The starting design was a 64-residue minibinder that laid two helices against a blue (type 1) copper domain-containing protein from Halobacteria, at a site made mostly of loops. All structures and outcomes here were computed rather than measured, so any statement about binding is a prediction.

Target: MSSDTHSRRSVLRQSGIGVAGGMSVLAGCLGGLSGSSGPTVTMTGDLRFDPAEVTIESGETVTWENESGAPHTASAYEESLPEDAAYFASGGYESEQAVRQSTSARGFLERGDTYQYTFEVTGTYRYFCLPHEENGMIGAIVVE

Starting design: SLIDEALRFVEEAMEEVKNEADYNYLRILYLALFRLKQAGVDEDSVRDWIEKVRERVREIRASQ

Co-folded model of the target and the binder:
């Protein structure tokens, strides 16, 4: 149902229209096909989520894409989550504490990487980029 | 902080470099700095190393 997707390979996955033999070049569009596509949030070299706030309907999938050379993450503020909402973070961490205690690069999106999450529970989800929180790299997803 | 400043310095270089080898080297330096930050290392104990990192990054940027 709800899903975290973090991988460079998600960019290449495909069964696209008319895919057939060869398969040497897949221009895949295998996104969250729960019947909803959602917005893309760009992670920028100015150390921002753009747009900083997006509004979606329940069941929509947000895609974060890093177009900059700087590594970025997207991790929820756990205390501000809607009641009953699952935690989300690039890298699949299950809590804010796990995100903040990690010394791993697991959650990092490099240039061209994407992370996707499908939001089911209504409410406002505030989130941050771990290395750039002090730079004000903070965003919000409003799920209606 | 000294580590935060170094992280941003490396990030600026990562934006500028054009070849994969330089980018990958900068990524290694970035990850090393990030690990020191997350571990809460005393910055004075690593100051000399951080200055060498900054010098190396400057050399890479100048070679672009």
């Amino acid at each position: 149902m709800s899903s975290d997707t973090h991988s460079r390979r998600s960019v290449l996955r495909q069964s696209g229209i008319g895919v057939a033999g060869g398969m040497s070049v897949l221009a895949g569009c295998l996104g969250g096909l729960s019947g909803s596509s959602g917005p893309t949030v760009t992670m920028t070299g100015d150390l921002r989520f753009d747009p900083a706030e997006v509004t979606i309907e329940s069941g929509e999938t947000v895609t974060w894409e890093n177009e900059s050379g700087a590594p970025h993450t997207a991790s929820a503020y756990e205390e501000s989550l809607p009641e009953d909402a699952a935690y989300f973070a690039s890298g699949g961490y299950e809590s804010e504490q796990a995100v903040r205690q990690s010394t791993s690069a697991r959650g990092f999106l490099e240039r061209g990487d994407t992370y996707q999450y499908t939001f089911e529970v209504t409410g406002t989800y505030r989130y941050f980029c771990l290395p750039h929180e002090e730079n004000g790299m903070i965003g919000a997803i409003v799920v209606e | 902080s000294l580590i935060d400043e170094a992280l941003r310095f490396v990030e600026e270089a990562m934006e500028e470099v054009k070849n994969e080898a330089d980018y990958n080297y900068l990524r290694i330096l970035y990850l090393a700095l990030f690990r020191l930050k997350q571990a809460g290392v005393d910055e004075d104990s690593v100051r000399d190393w951080i200055e060498k990192v900054r010098e190396r990054v400057r050399e890479i940027r100048a070679s672009q």

On the binder's first helix, E11, M14 and E15 met the target's S68 to P71 loop, H132 and R111. On the second, Y30, L31 and F34 covered the target's P71, F108 and L130, flanked by polar contacts from the binder's Y23, R27 and Q38. Each swap was made in the binder and judged against the best design so far, called the parent.

## Round 1: Y23->F

The binder's Y23 hydrogen-bonded to the backbone of target G69. With Y23->F, the design underperformed the parent by a wide margin in silico and could not be placed reliably on the target. Phenylalanine keeps the ring but lacks the hydroxyl, suggesting that this polar tip helped seat the binder.

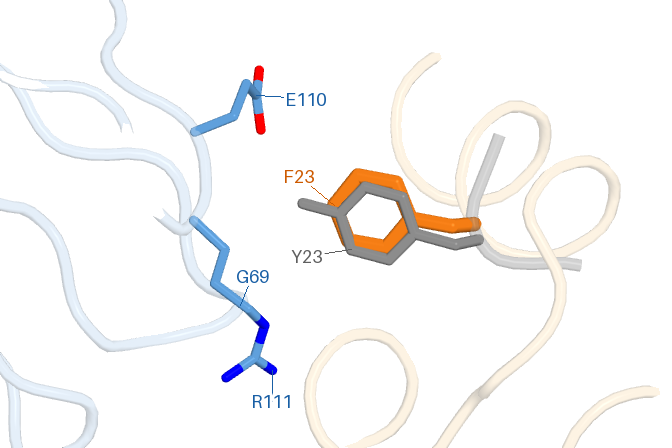
Y23->F near target G69, E110 and R111, with the old side chain gray, the new one orange and target residues blue. Only one of the repeated predictions is pictured each time, with dashes for its possible hydrogen bonds; the discussion ignores those that don't recur across predictions.

## Round 2: Y23->H

Y23->H put a smaller, polar ring in place of the same tyrosine and its bond to target G69. This variant underperformed in silico, and its placement was uncertain. Histidine can form hydrogen bonds, but probably could not reach as far as tyrosine.

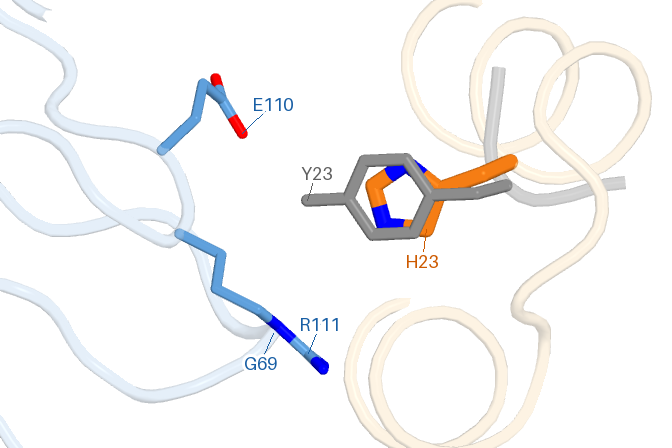
Y23->H beside target G69, E110 and R111.

## Round 3: N19->S

N19, in a binder loop, had no lasting contact with the target. N19->S outperformed the parent in silico and was carried forward. Serine made no lasting contact either, so the interface did not explain the gain.

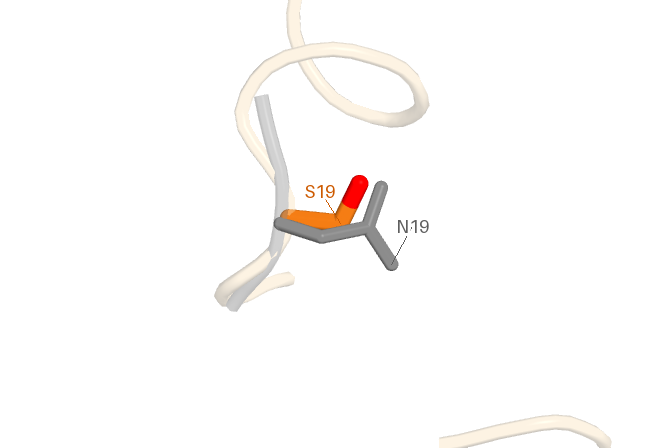
N19->S, with no target residue near enough to draw.

## Round 4: A39->S

A39, on the binder's second helix, only grazed target T103. In silico, A39->S came out about level with the parent and was not kept. Serine grazed the same residue, its hydroxyl apparently finding no partner.

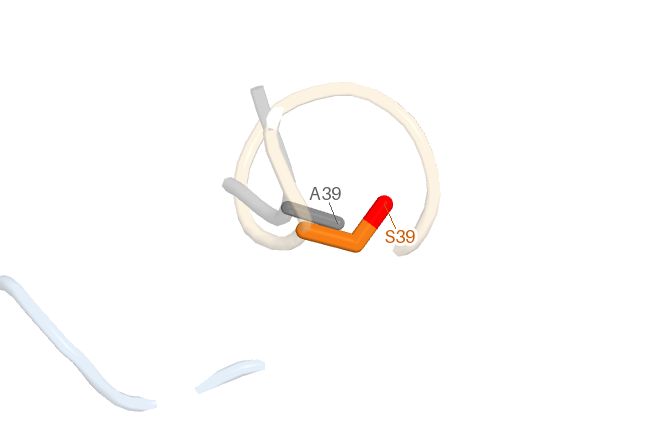
A39->S, with no target residue within drawing range.

## Round 5: L31->H

The binder's L31 rested against target A105 and F108. The L31->H variant outperformed in silico and became the parent. Histidine preserved that packing and added a hydrogen bond to target E110, while binder Y23 gained packing and a hydrogen bond to the backbone of target R111. A polar ring plausibly suited this border between a nonpolar patch and a carboxylate.

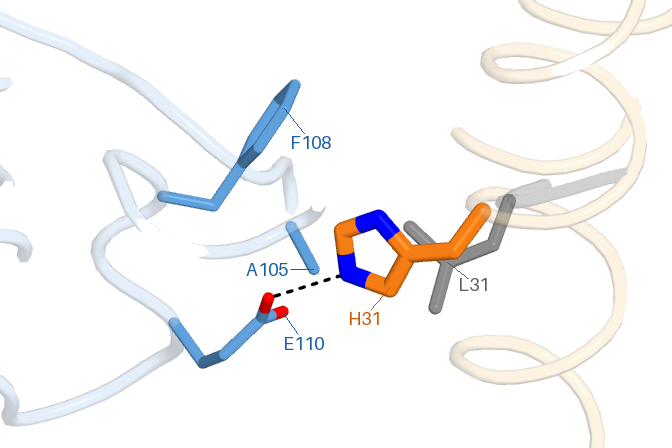
L31->H with target A105, F108 and E110.

## Round 6: M14->F

M14, on the binder's first helix, lay against target P71 and bonded to target R111 through its own backbone. M14->F underperformed heavily in silico, leaving no dependable model of the complex. The rigid ring may have been too bulky where flexible methionine had fitted.

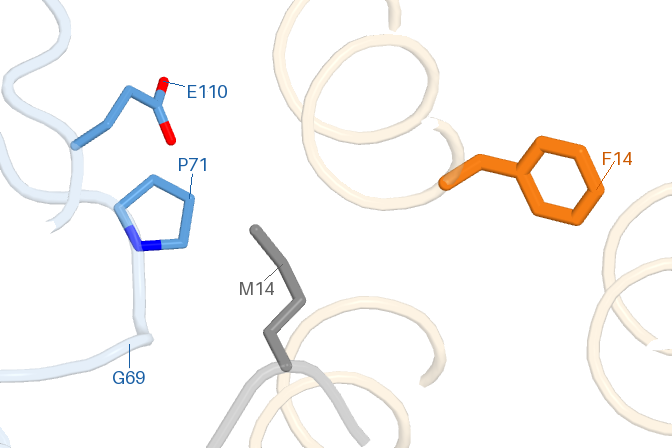
M14->F laid onto the parent's pose, near target G69, P71 and E110.

## Round 7: F34->L

The binder's F34 sat against target F108 and L130. After F34->L, the design severely underperformed in silico and had no convincing binding position. Leucine is also hydrophobic, so the site probably needed phenylalanine's larger, flat surface.

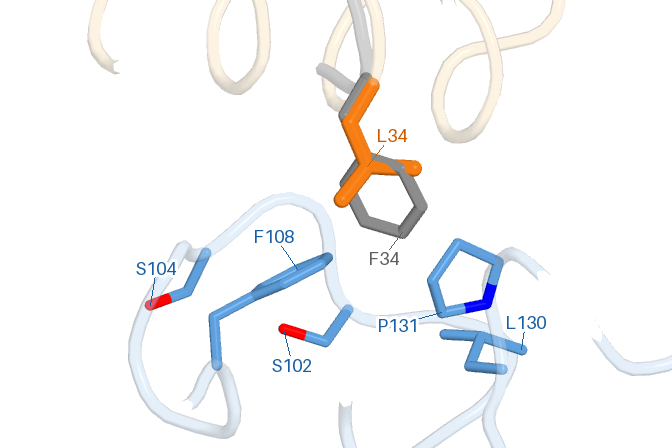
F34->L overlaid on the parent's pose, among target S102, S104, F108, L130 and P131.

## Round 8: Q38->R

The binder's Q38 hydrogen-bonded to the backbones of target R100 and S102 and nestled against S102 and T103. Q38->R underperformed the parent in silico. Arginine retained only the bond to R100, suggesting that the shorter amide fitted this loop more closely in this parent.

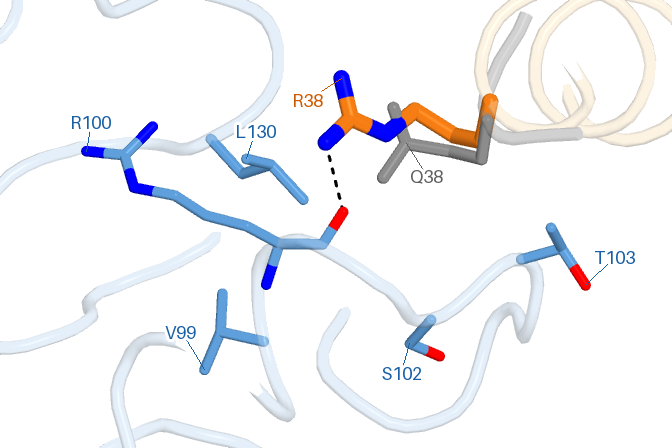
Q38->R facing target V99, R100, S102, T103 and L130.

## Round 9: M14->L

M14->L replaced the methionine that touched target P71 and made a backbone bond to target R111. It outperformed the parent in silico and was adopted. Leucine kept that bond but leaned on target G69, and neighboring contacts shifted.

Binder Y30 gained a hydrogen bond to target H132 and left F108; binder H31 moved from target A105 to P71. Binder R35 bonded to the backbone of target T103, while binder Y23 lost its bond to G69. A compact aliphatic side chain may have let the helices settle better.

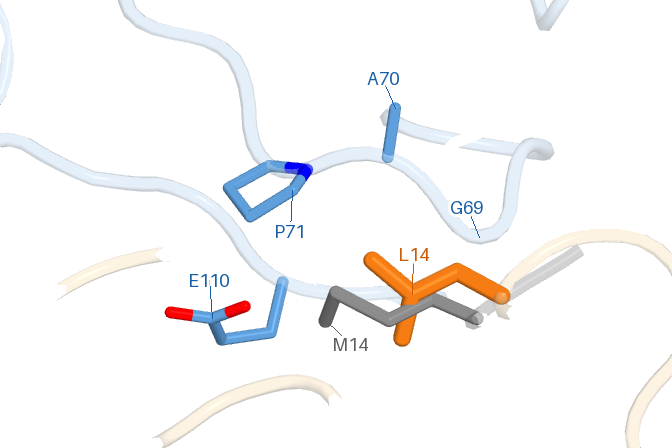
M14->L next to target G69, A70, P71 and E110.

## Round 10: Y30->W

The binder's Y30 now touched target P71 and hydrogen-bonded to H132. In silico, Y30->W outperformed the parent, which it replaced. Tryptophan spanned target P71, F108 and P131, although the H132 bond and binder R35's bond to target T103 disappeared. Aromatic faces pack well against proline, and the broader nonpolar coverage probably outweighed those losses.

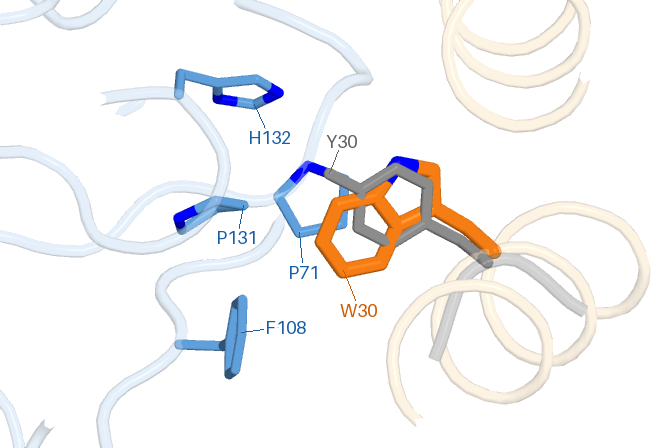
Y30->W amid target P71, F108, P131 and H132.

## Round 11: Q38->R

Q38->R was tried on the newer parent, where the glutamine bonded only to the backbone of target S102. The variant roughly matched the parent in silico and was set aside. Arginine bonded to the backbones of both R100 and S102. Glutamine had less to lose than in round 8, which may explain the different result.

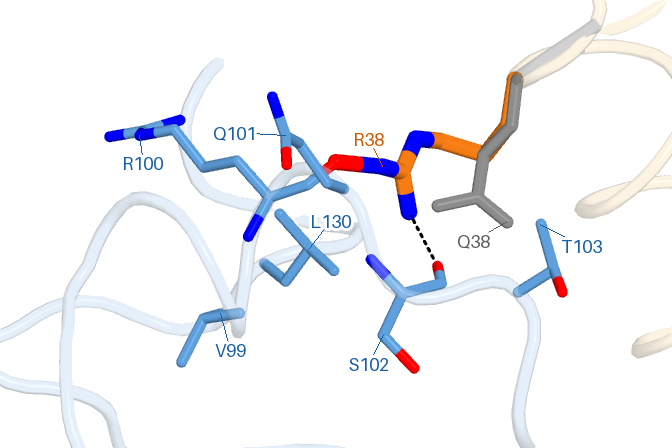
Q38->R alongside target V99 to T103 and L130.

## Round 12: L14->E

The binder's L14 leaned on target G69. With L14->E, the design underperformed drastically in silico, and no trustworthy pose emerged. Burying a carboxylate against the loop was probably costly, since it would shed water without an assured partner.

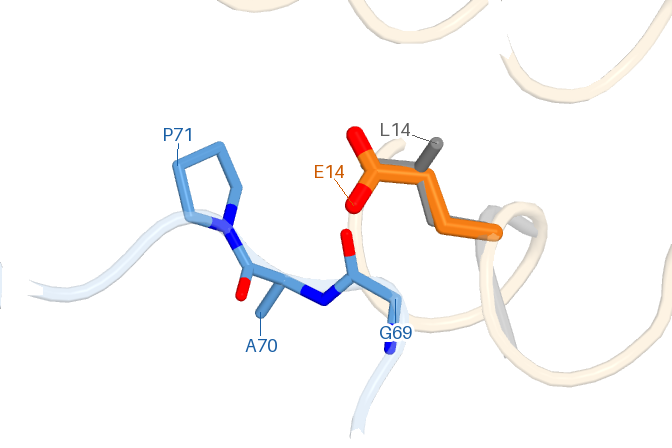
L14->E superimposed on the parent's pose, by target G69, A70 and P71.

## Round 13: W30->F

The binder's W30 covered target P71, F108 and P131. W30->F performed about as well in silico, so tryptophan stayed. Phenylalanine held both prolines and traded F108 for H132, while binder E15 picked up target G45. Coverage of the prolines, which tyrosine had not achieved in full, seemed to matter more than ring size.

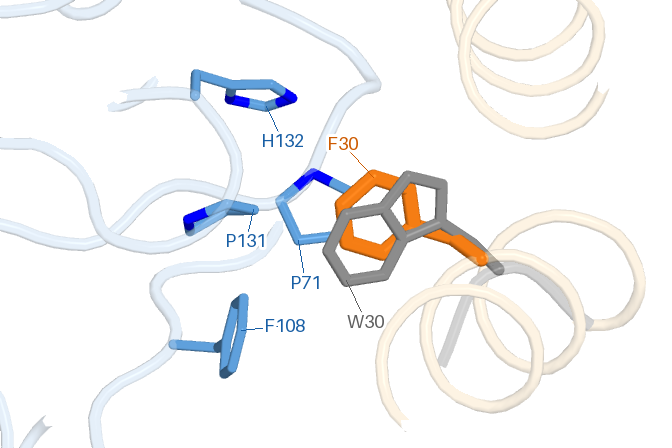
W30->F with target P71, F108, P131 and H132.

## Round 14: E11->S

The binder's E11 lay against target A70 and H132, hydrogen-bonding to the latter. E11->S made little difference in silico and was not retained. Serine merely brushed A70, while binder R35 regained its bond to the backbone of target T103. The glutamate's contacts were apparently dispensable, or their loss was offset.

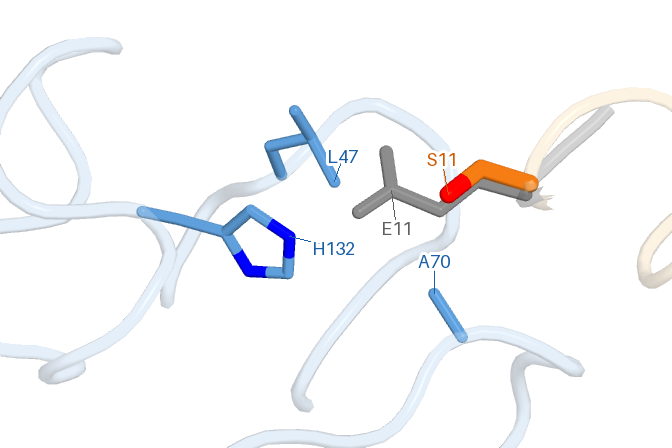
E11->S near target L47, A70 and H132.

## Round 15: H31->W

The binder's H31 contacted target P71 and F108 and hydrogen-bonded to E110. H31->W ran about even with the parent in silico, and histidine remained. Tryptophan kept these contacts and added target A105, consistent with a preference for a ring that donates a hydrogen bond.

Elsewhere, gains and losses may have canceled. Binder Y23 moved its bond from target R111 to G69, which it also packed against, and binder E15 reached target G45. Binder R27 and F34 lost their packing with target E110 and L130, respectively.

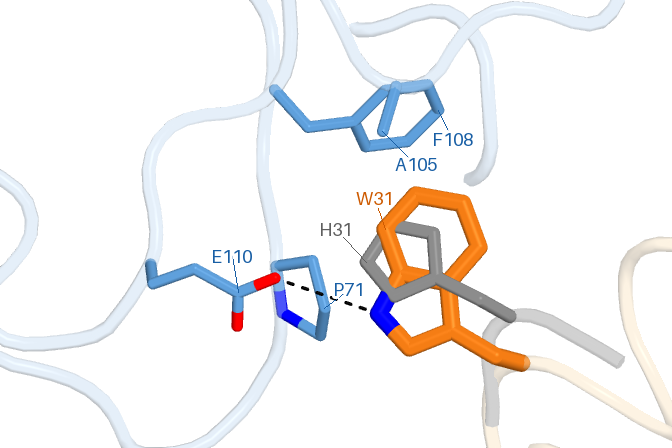
H31->W against target P71, A105, F108 and E110.

## Round 16: K37->R

The binder's K37 formed a salt bridge with target E134. The K37->R variant was on a par with the parent in silico and was not adopted. Arginine bonded to the backbone of target P131 instead, apparently exchanging one polar contact for a comparable one.

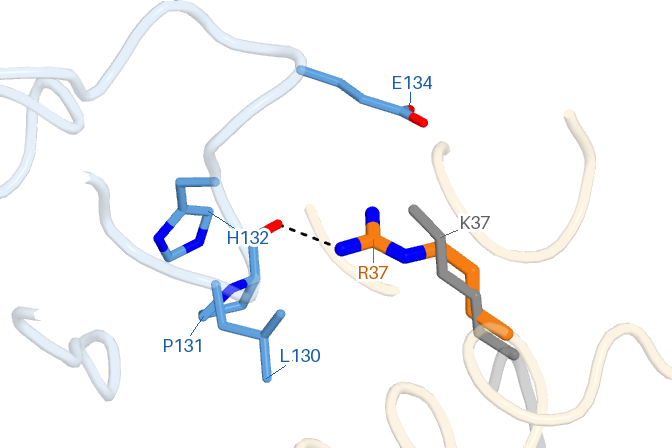
K37->R beside target L130, P131, H132 and E134.

## The final design and the target's preferences

The best design came from round 10 and carried M14->L + N19->S + L31->H + Y30->W. It far outperformed the starting design in silico, with a confidently predicted interface.

Final design: SLIDEALRFVEEALEEVKSEADYNYLRILWHALFRLKQAGVDEDSVRDWIEKVRERVREIRASQ

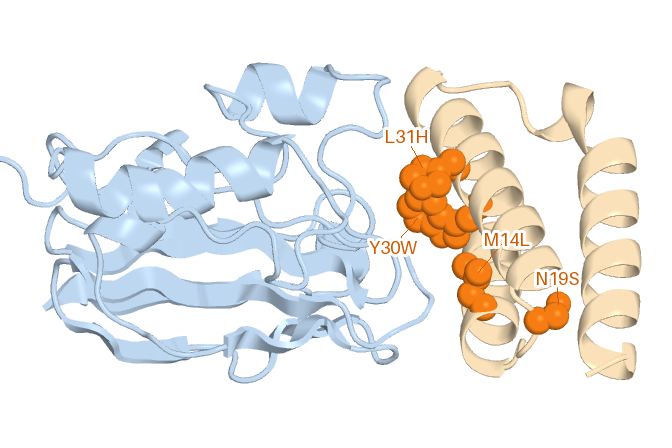
The whole final complex, with the target pale blue, the binder pale orange and side chains that differ from the start as orange spheres.

The predictions favored an aromatic core over the target's P71, F108, L130 and P131: tryptophan or phenylalanine at binder position 30, phenylalanine at 34, and histidine or tryptophan at 31 to bond with target E110. Beside the target's G69 loop, they favored leucine at binder position 14 and tyrosine at 23. Serine at 19 was preferred for reasons the contacts did not reveal.

The rim was more forgiving, accepting serine at binder positions 11 and 39 and arginine at 37. At 38, glutamine was the safer choice, since arginine never improved on it. Binder E15, bonded to the backbones of target G69 and A70, was never tested. The predictions argued against phenylalanine or glutamate at 14, shrinking 34 to leucine, and giving up the long, hydroxyl-tipped ring at 23.